User: The target is proline dehydrogenase from Streptomyces, possibly just one domain: MSSLFALAGVLLGAGTTAWADRRRWHRDSVTRLLEIRTAVYAEYLAAMEDTGRALLRVLAATTGDERRREAEAAITAFKLGGVRQRIHVLAPADVIQVADEVMRTMRRARDYVATADQQDIQGLRAMKDTVGTARNRFQEAARRDVRDLLAGTASWET

The starting design is a 64-residue minibinder: SDDDEELAAAVAEAQELLEGFSLSIVIKAPRMFLEGLRRNGSSVKNRIRPLRTVIRYLRRKAAE

Structure prediction before any mutation:
Amino acid sequence: MSSLFALAGVLLGAGTTAWADRRRWHRDSVTRLLEIRTAVYAEYLAAMEDTGRALLRVLAATTGDERRREAEAAITAFKLGGVRQRIHVLAPADVIQVADEVMRTMRRARDYVATADQQDIQGLRAMKDTVGTARNRFQEAARRDVRDLLAGTASWET
Amino acid sequence: SDDDEELAAAVAEAQELLEGFSLSIVIKAPRMFLEGLRRNGSSVKNRIRPLRTVIRYLRRKAAE
């Protein structure tokens, strides 16, 4: 009798442990997705701000043939493209679309910086506004996704 | 159950408050929630306190 109770206890313990481990794994997976997505959006926001600042520095400090080379270096210096690729893997379609818009806009900003007249204040303001609009669209889509993901994570069990 | 209703109310309040903030504020809410979740556990009852912490933070930010 004691051997059967001991065996039953081991089998019940193994079963409840496996079931608990699967639930813990699912909980950890959902919270990891929330953490990873939130981090990649923060990284992309930082990368676009750093890239924008670097492009403005190139416009202010560089002339002639060096400007195109320095603008190209600025757009690659902060891994904007690499973070965008991670967004393509991790994010929903509406966030991907606005992340791609940011990248296209930064490439236009690079091209603007490569040829722009430093004294054209109106052209610079227009380019900054274009970049700001793309950034705001990304921020809006990303905030909706984070907000929805937080709610889903908080409510994932009954 | 009363805990399920309280959790749903907390989620709804947090969602409403988040509507008013930029991404730089919104991304802090998951960090606070997850930190609280690690301390309290993931049961319905134990998710309420981390959400209340998030709500308190967002209310404070709205008042600034």
């Amino acid at each position: 009798m004691s051997s059967l109770f001991a065996l039953a206890g081991v089998l019940l313990g193994a079963g409840t442990t496996a079931w608990a481990d699967r639930r813990r794994w699912h909980r950890d997976s959902v919270t990891r997705l929330l953490e990873i997505r939130t981090a990649v959006y923060a990284e992309y926001l930082a990368a676009m701000e750093d890239t924008g600042r670097a492009l403005l520095r190139v416009l202010a400090a560089t002339t002639g043939d060096e400007r195109r080379r320095e603008a190209e270096a600025a757009i690659t210096a902060f891994k904007l493209g690499g973070v965008r690729q991670r967004i393509h893997v991790l994010a929903p379609a509406d966030v991907i679309q606005v992340a791609d818009e940011v990248m296209r806009t930064m490439r236009r900003a690079r091209d603007y910086v490569a040829t722009a007249d430093q004294q054209d204040i109106q052209g610079l303001r227009a380019m900054k506004d274009t970049v700001g609009t793309a950034r705001n669209r990304f921020q809006e889509a990303a905030r909706r996704d984070v907000r929805d993901l937080l709610a889903g994570t908080a409510s994932w069990e009954t | 159950s009363d805990d399920d209703e309280e959790l749903a109310a907390a989620v709804a309040e947090a969602q409403e408050l988040l509507e008013g903030f930029s991404l730089s504020i919104v991304i802090k809410a998951p960090r606070m929630f997850l930190e609280g979740l690690r301390r309290n556990g993931s049961s319905v009852k134990n998710r309420i306190r981390p959400l209340r912490t998030v709500i308190r933070y967002l209310r404070r930010k709205a008042a600034e």

Where do they meet?

Model: On a mostly helical surface. The binder's first helix lies against the target's Arg143, Arg147 and Ala151. Its second covers nonpolar side chains, including the target's Leu34, Val146 and Leu150, and its third reaches Ala154. All structures and outcomes here are model predictions, untested by experiment.

User: Round one gives the binder leucine in place of Gln15, lysine in place of Glu19, leucine in place of Ala29 and glutamate in place of Arg47. What happens?

Model: It ranks worse, with no reliable pose, so the start remains the baseline. Glu19 forms salt bridges with the target's Arg143 and Arg147, which lysine would probably repel. Arg47's hydrogen bond to the target's Ala154 backbone is also at risk, but the four mutations cannot be judged separately.

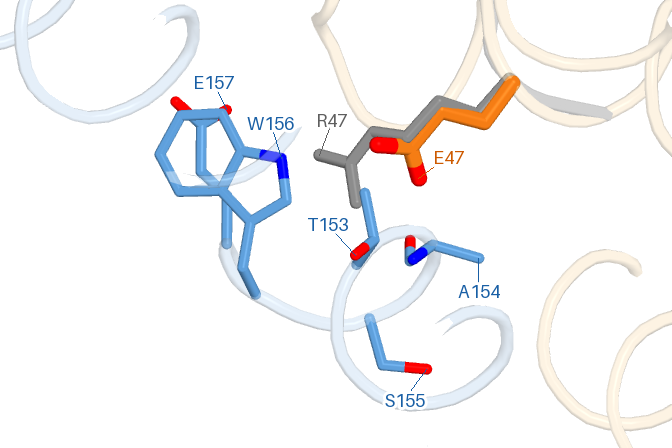
Glutamate in place of Arg47, laid onto the earlier pose near target Ala154 and Trp156, with the old side chain gray, the new orange and target residues blue. These views use one predicted model apiece and draw its polar contacts as dashes; the text goes by what most predictions agree on, which may be fewer bonds.

User: What about arginine in place of Ser24 and alanine in place of Pro30?

Model: That ranks better and becomes the baseline. Where serine makes no steady contact, Arg24 lies against the target's Leu45 and pairs with Glu49, suiting both its long stem and charged tip. Ala30 keeps proline's contact with target Leu34, loses Val146, and may steady the helix. Either mutation could be responsible.

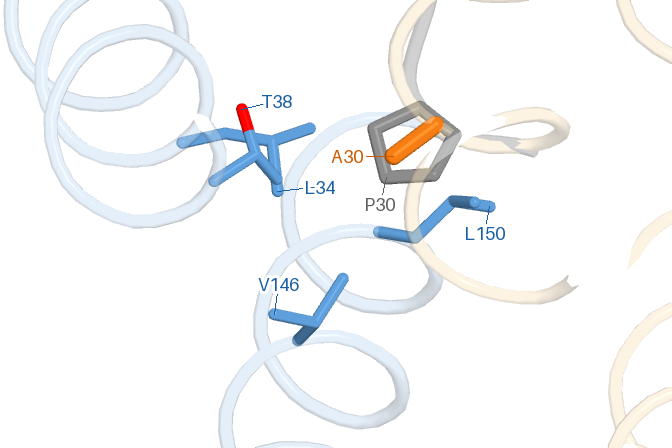
Alanine in place of Pro30, with target Leu34, Thr38, Val146 and Leu150.

User: Next, leucine in place of Ala10 and glutamine in place of Leu37?

Model: The pair ranks better and is carried forward. Leu37 only grazes the target's Thr31 and Thr153, whereas glutamine's amide hydrogen-bonds to Thr31, a plausible source of the gain. Position 10 has no steady contact either way, though binder Leu7 now meets target Thr158.

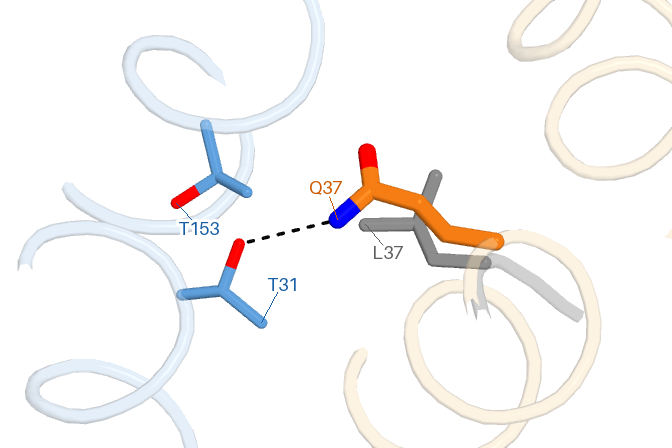
Glutamine in place of Leu37, with target Thr31 and Thr153.

User: How do tyrosine in place of Leu18 and glycine in place of Glu19 fare?

Model: They rank far worse, without a dependable pose, and are dropped. In the baseline, Leu18 rests on the target's Arg147 and makes a backbone hydrogen bond to Arg143, while Glu19 pairs with both arginines. Glycine removes that charge and may loosen the helix; tyrosine may be too bulky.

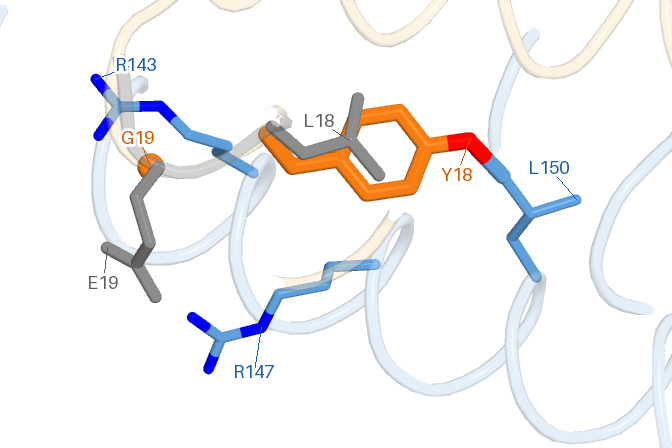
Tyrosine in place of Leu18 and glycine in place of Glu19, with target Arg143, Arg147 and Leu150.

User: And phenylalanine in place of Ala29, histidine in place of Arg31, isoleucine in place of Phe33 and tryptophan in place of Ser42?

Model: This set also ranks far worse, leaving the baseline unchanged. Phe33 spans the target's Leu150, Thr153 and Ala154, which isoleucine may cover less well. Ser42 touches target Arg27, while Ala29 and Arg31 only skim the surface. With no trustworthy pose, the cause stays open.

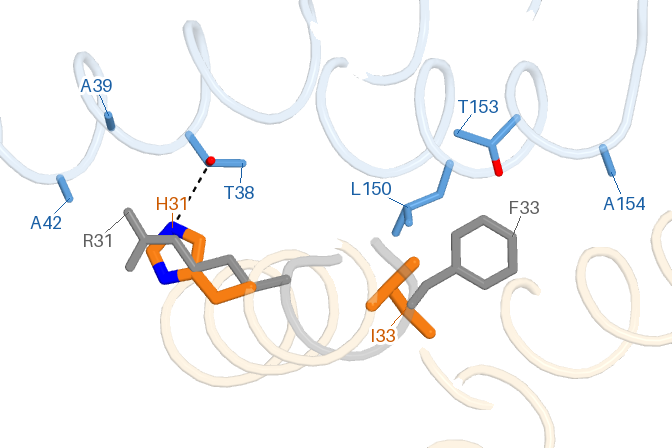
Isoleucine in place of Phe33 and histidine in place of Arg31, with target Thr38, Ala42, Leu150 and Ala154.

User: Suppose we put tyrosine in place of Ala30 and glutamate in place of Gln37?

Model: The design ranks far worse, yields no reliable pose and is set aside. Ala30 sits against the target's Leu34, where a large ring may not fit. Glutamate would swap the amide bonded to target Thr31 for a negative charge near target Glu35.

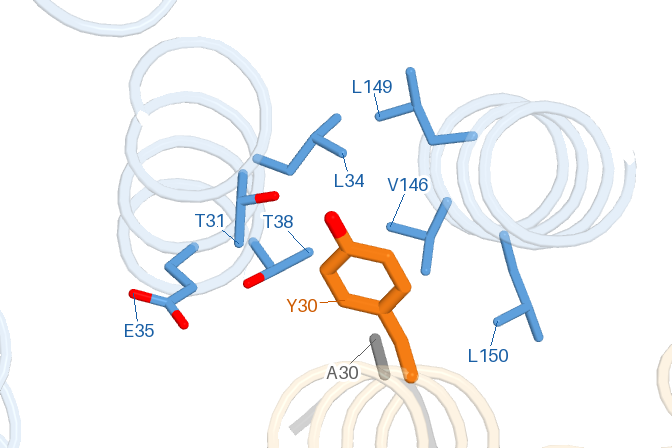
Tyrosine in place of Ala30, with target Leu34, Thr38, Val146 and Leu150.

User: What of aspartate in place of Phe21 and valine in place of Arg47?

Model: They rank far worse and are not kept. Arg47 hydrogen-bonds to the target's backbone at Ala154 and Trp156, which valine's side chain cannot do. Phe21, in a loop, merely brushes target Arg143 but might support the binder's fold. The pose is too uncertain to say more.

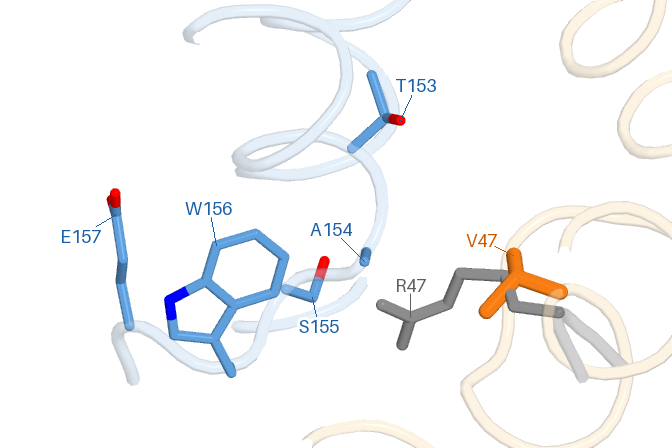
Valine in place of Arg47, with target Ala154, Ser155 and Trp156.

User: How about lysine in place of Gln15 and glutamine in place of Arg31?

Model: The ranking is about the same, so the baseline stays. Lys15 keeps glutamine's contact with the target's Ala151 but brings positive charge close to Arg147. Position 31 loses its faint contacts, and binder Leu7 leaves target Thr158. These changes appear tolerable together.

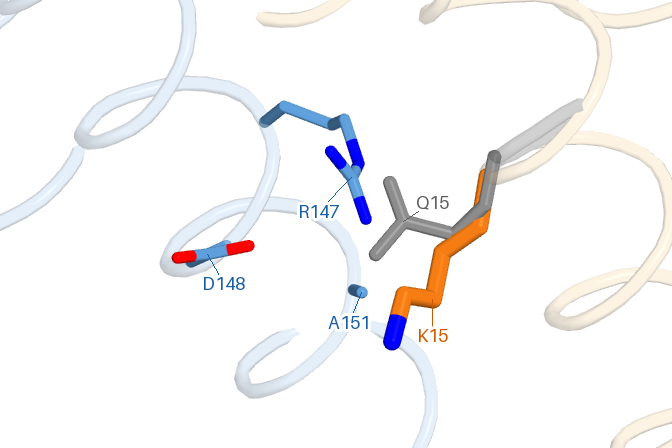
Lysine in place of Gln15, with target Arg147, Asp148 and Ala151.

User: Then glutamate in place of Leu7 and glutamine in place of Arg47?

Model: That variant ranks far worse, lacks a credible pose and is discarded. Glutamate puts a charge where Leu7 lies against the target's Thr158. Glutamine can donate hydrogen bonds, but it is shorter than arginine and uncharged, so it may not hold the target's backbone.

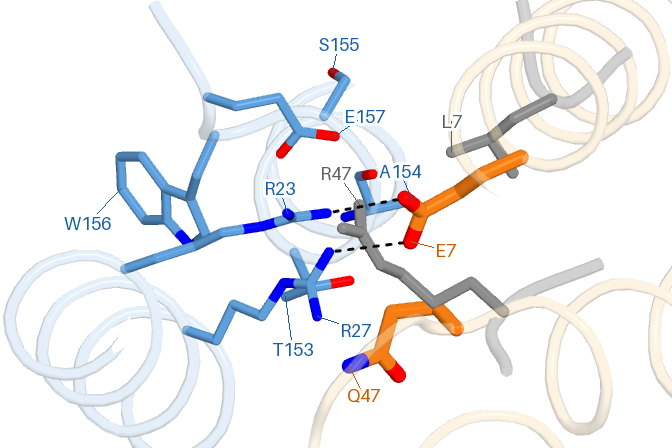
Glutamine in place of Arg47 and glutamate in place of Leu7, with target Arg23, Arg27, Ala154 and Trp156.

User: What follows from glycine in place of Leu18 and tryptophan in place of Glu19?

Model: It ranks far worse, again with no settled pose, and the baseline holds. Leucine's packing on target Arg147 and glutamate's salt bridges are both given up. Every replacement of Glu19 so far removes the acid and fares badly, though always alongside other mutations.

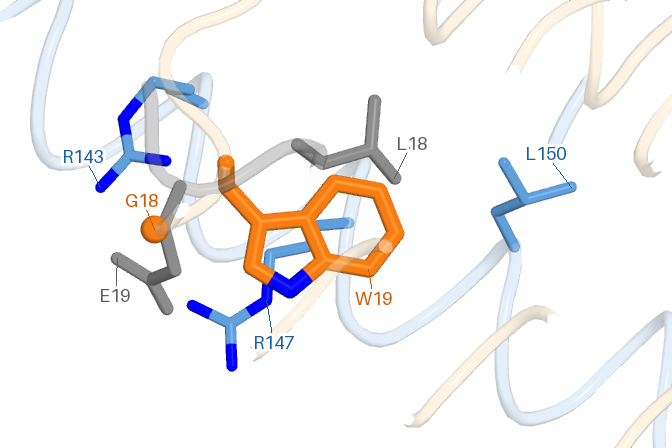
Tryptophan in place of Glu19 and glycine in place of Leu18, laid onto the earlier pose near target Arg143 and Arg147.

User: And methionine in place of Gln15 with leucine in place of Val54?

Model: This ranks better and is the new baseline. Glutamine touches only the target's Ala151; Met15 also lies against Arg147 and Leu150, with a backbone hydrogen bond to Arg147. A flexible, uncharged chain seems to suit this patch. Leu54 newly grazes target Leu150 and may contribute too.

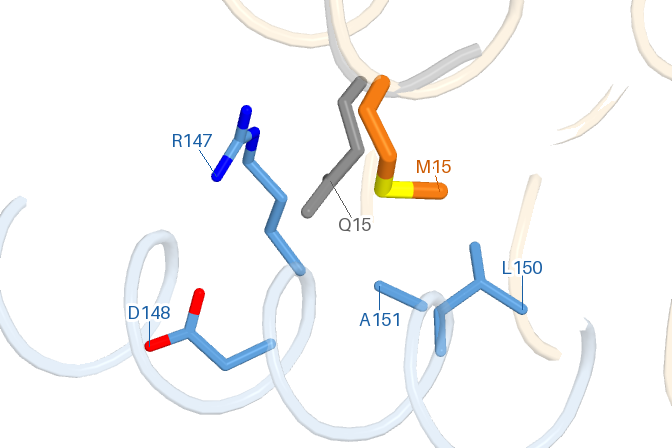
Methionine in place of Gln15, with target Arg147, Leu150 and Ala151.

User: What about serine in place of Leu18, phenylalanine in place of Val26, serine in place of Ala30 and isoleucine in place of Arg31?

Model: Together they rank far worse, so none is kept. Val26 nestles against the target's Arg143, Val146 and Arg147, where phenylalanine might be crowded. The serines put polar groups where Leu18 and Ala30 provide nonpolar packing. Without a reliable pose, these remain guesses.

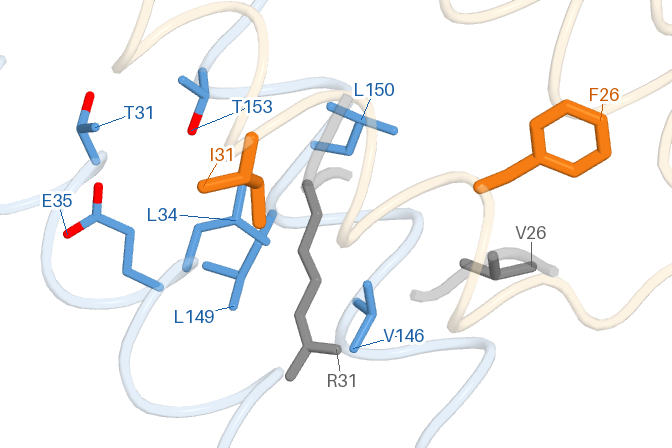
Phenylalanine in place of Val26 and isoleucine in place of Arg31, laid onto the earlier pose near target Leu34, Val146 and Leu150.

User: Now valine in place of Ala14, valine in place of Ala29, lysine in place of Arg38 and isoleucine in place of Val44?

Model: The design ranks better, and all four join the baseline. Lys38 forms a salt bridge with the target's Glu35, where arginine has no steady contact by this stage. Val14 stays off the target, Val29 still skims its Leu150, and Ile44 brushes its Trp156 and Glu157, so these might act through internal packing. The gain comes despite some lost contacts, including Met15's backbone hydrogen bond.

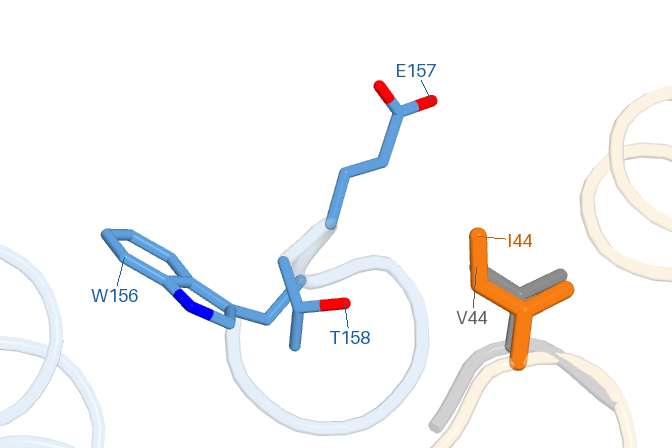
Isoleucine in place of Val44, with target Trp156, Glu157 and Thr158.

User: How do methionine in place of Phe21 and isoleucine in place of Thr53 do?

Model: They rank far worse and are dropped. In this baseline, Phe21 makes a backbone hydrogen bond to the target's Arg143, which Met21 only grazes. Position 53 has no steady contact either way. Farther off, binder Val11 and Arg47 lose contacts with target Ala154, suggesting a shift in how the binder sits.

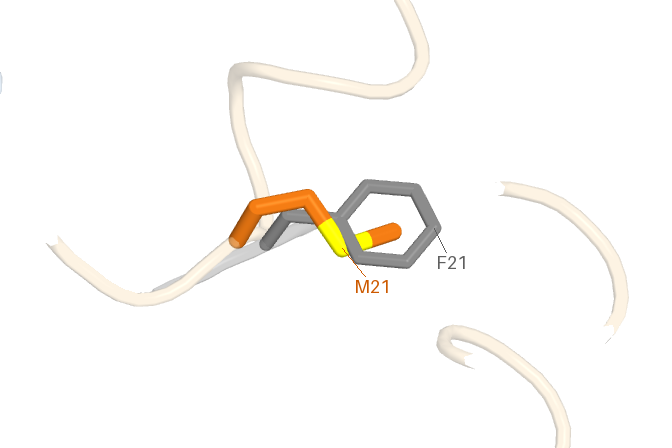
Methionine in place of Phe21, with no target residue close enough to be drawn.

User: And phenylalanine in place of Leu7, isoleucine in place of Val26, tryptophan in place of Phe33 and tyrosine in place of Leu34?

Model: This ranks far worse, so the baseline stands. Phe7 gains the target's Glu157 and Thr158, Ile26 adds Arg147, and Trp33 and Tyr34 keep their predecessors' partners. However, binder Arg47 trades its hydrogen bonds to the target's backbone for a salt bridge with Glu157. The added bulk may displace it, so more contact need not mean a better design.

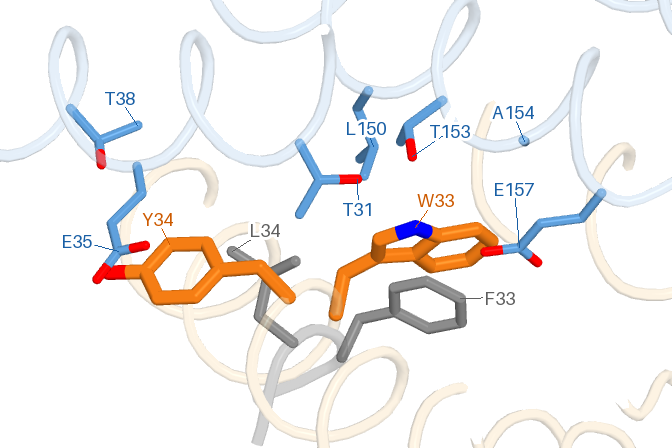
Tryptophan in place of Phe33 and tyrosine in place of Leu34, with the old binder laid onto the new pose near target Glu35, Leu150 and Ala154.

User: What about methionine in place of Phe21 with lysine in place of Arg39?

Model: It ranks far worse and is not adopted. Position 39 has no steady contact before or after. Position 21 again loses its backbone hydrogen bond to target Arg143, and Arg47 loses its bonds to the target's backbone. Similar results with different partners point to Met21, although it is never tried alone. Perhaps the ring holds the loop in shape.

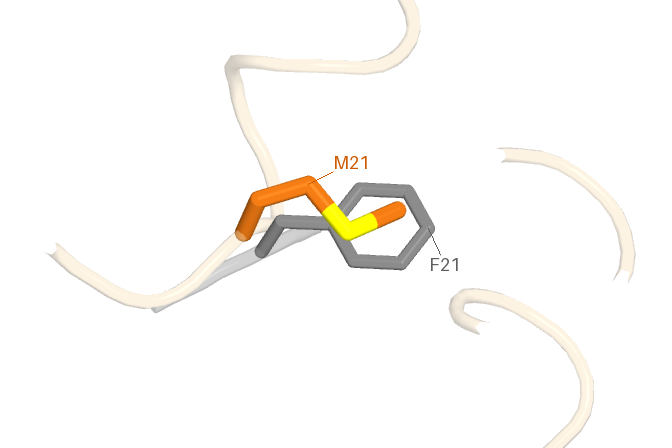
Methionine in place of Phe21, shown without target residues because none lies close enough.

User: Which design comes out best overall?

Model: The baseline from round thirteen, which ranks far better than the start and has a confidently predicted interface: SDDDEELAALVAEVMELLEGFSLRIVIKVARMFLEGQKRNGSSIKNRIRPLRTLIRYLRRKAAE

It carries Leu10, Val14, Met15, Arg24, Val29, Ala30, Gln37, Lys38, Ile44 and Leu54.

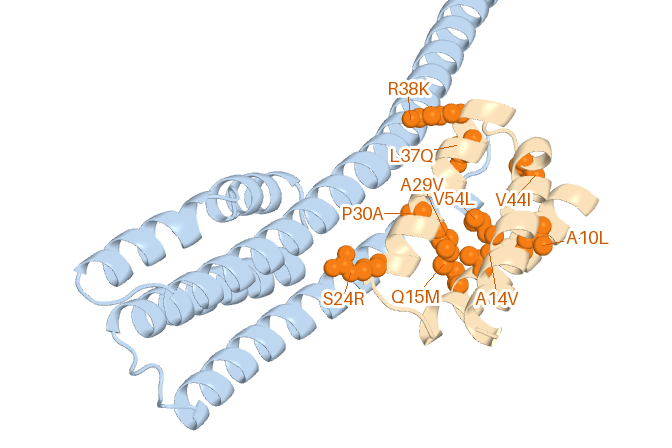
The final complex, with the target pale blue, the binder pale orange and side chains that differ from the start as orange spheres.

User: So what does this target want from a binder?

Model: The predictions favor a nonpolar center edged with matched charges. On the binder, Val11, Met15, Leu23, Val26, Ile27, Phe33 and Leu34 supply the packing, with a small residue at 30 against the target's Leu34. Around them, Glu19 offers an acid to the target's Arg143 and Arg147, while Arg24 and Lys38 offer positive charges to its Glu49 and Glu35. Leu18 and Phe21 hold target Arg143 through backbone hydrogen bonds, and Arg47 reaches the target's backbone at Ala154 and Trp156.

Since mutations always come in groups, the cautions are inferences. The predictions argue against removing the acid at 19, replacing Leu18, Phe21 or Arg47, and adding bulk at 26, 30, 33 or 34.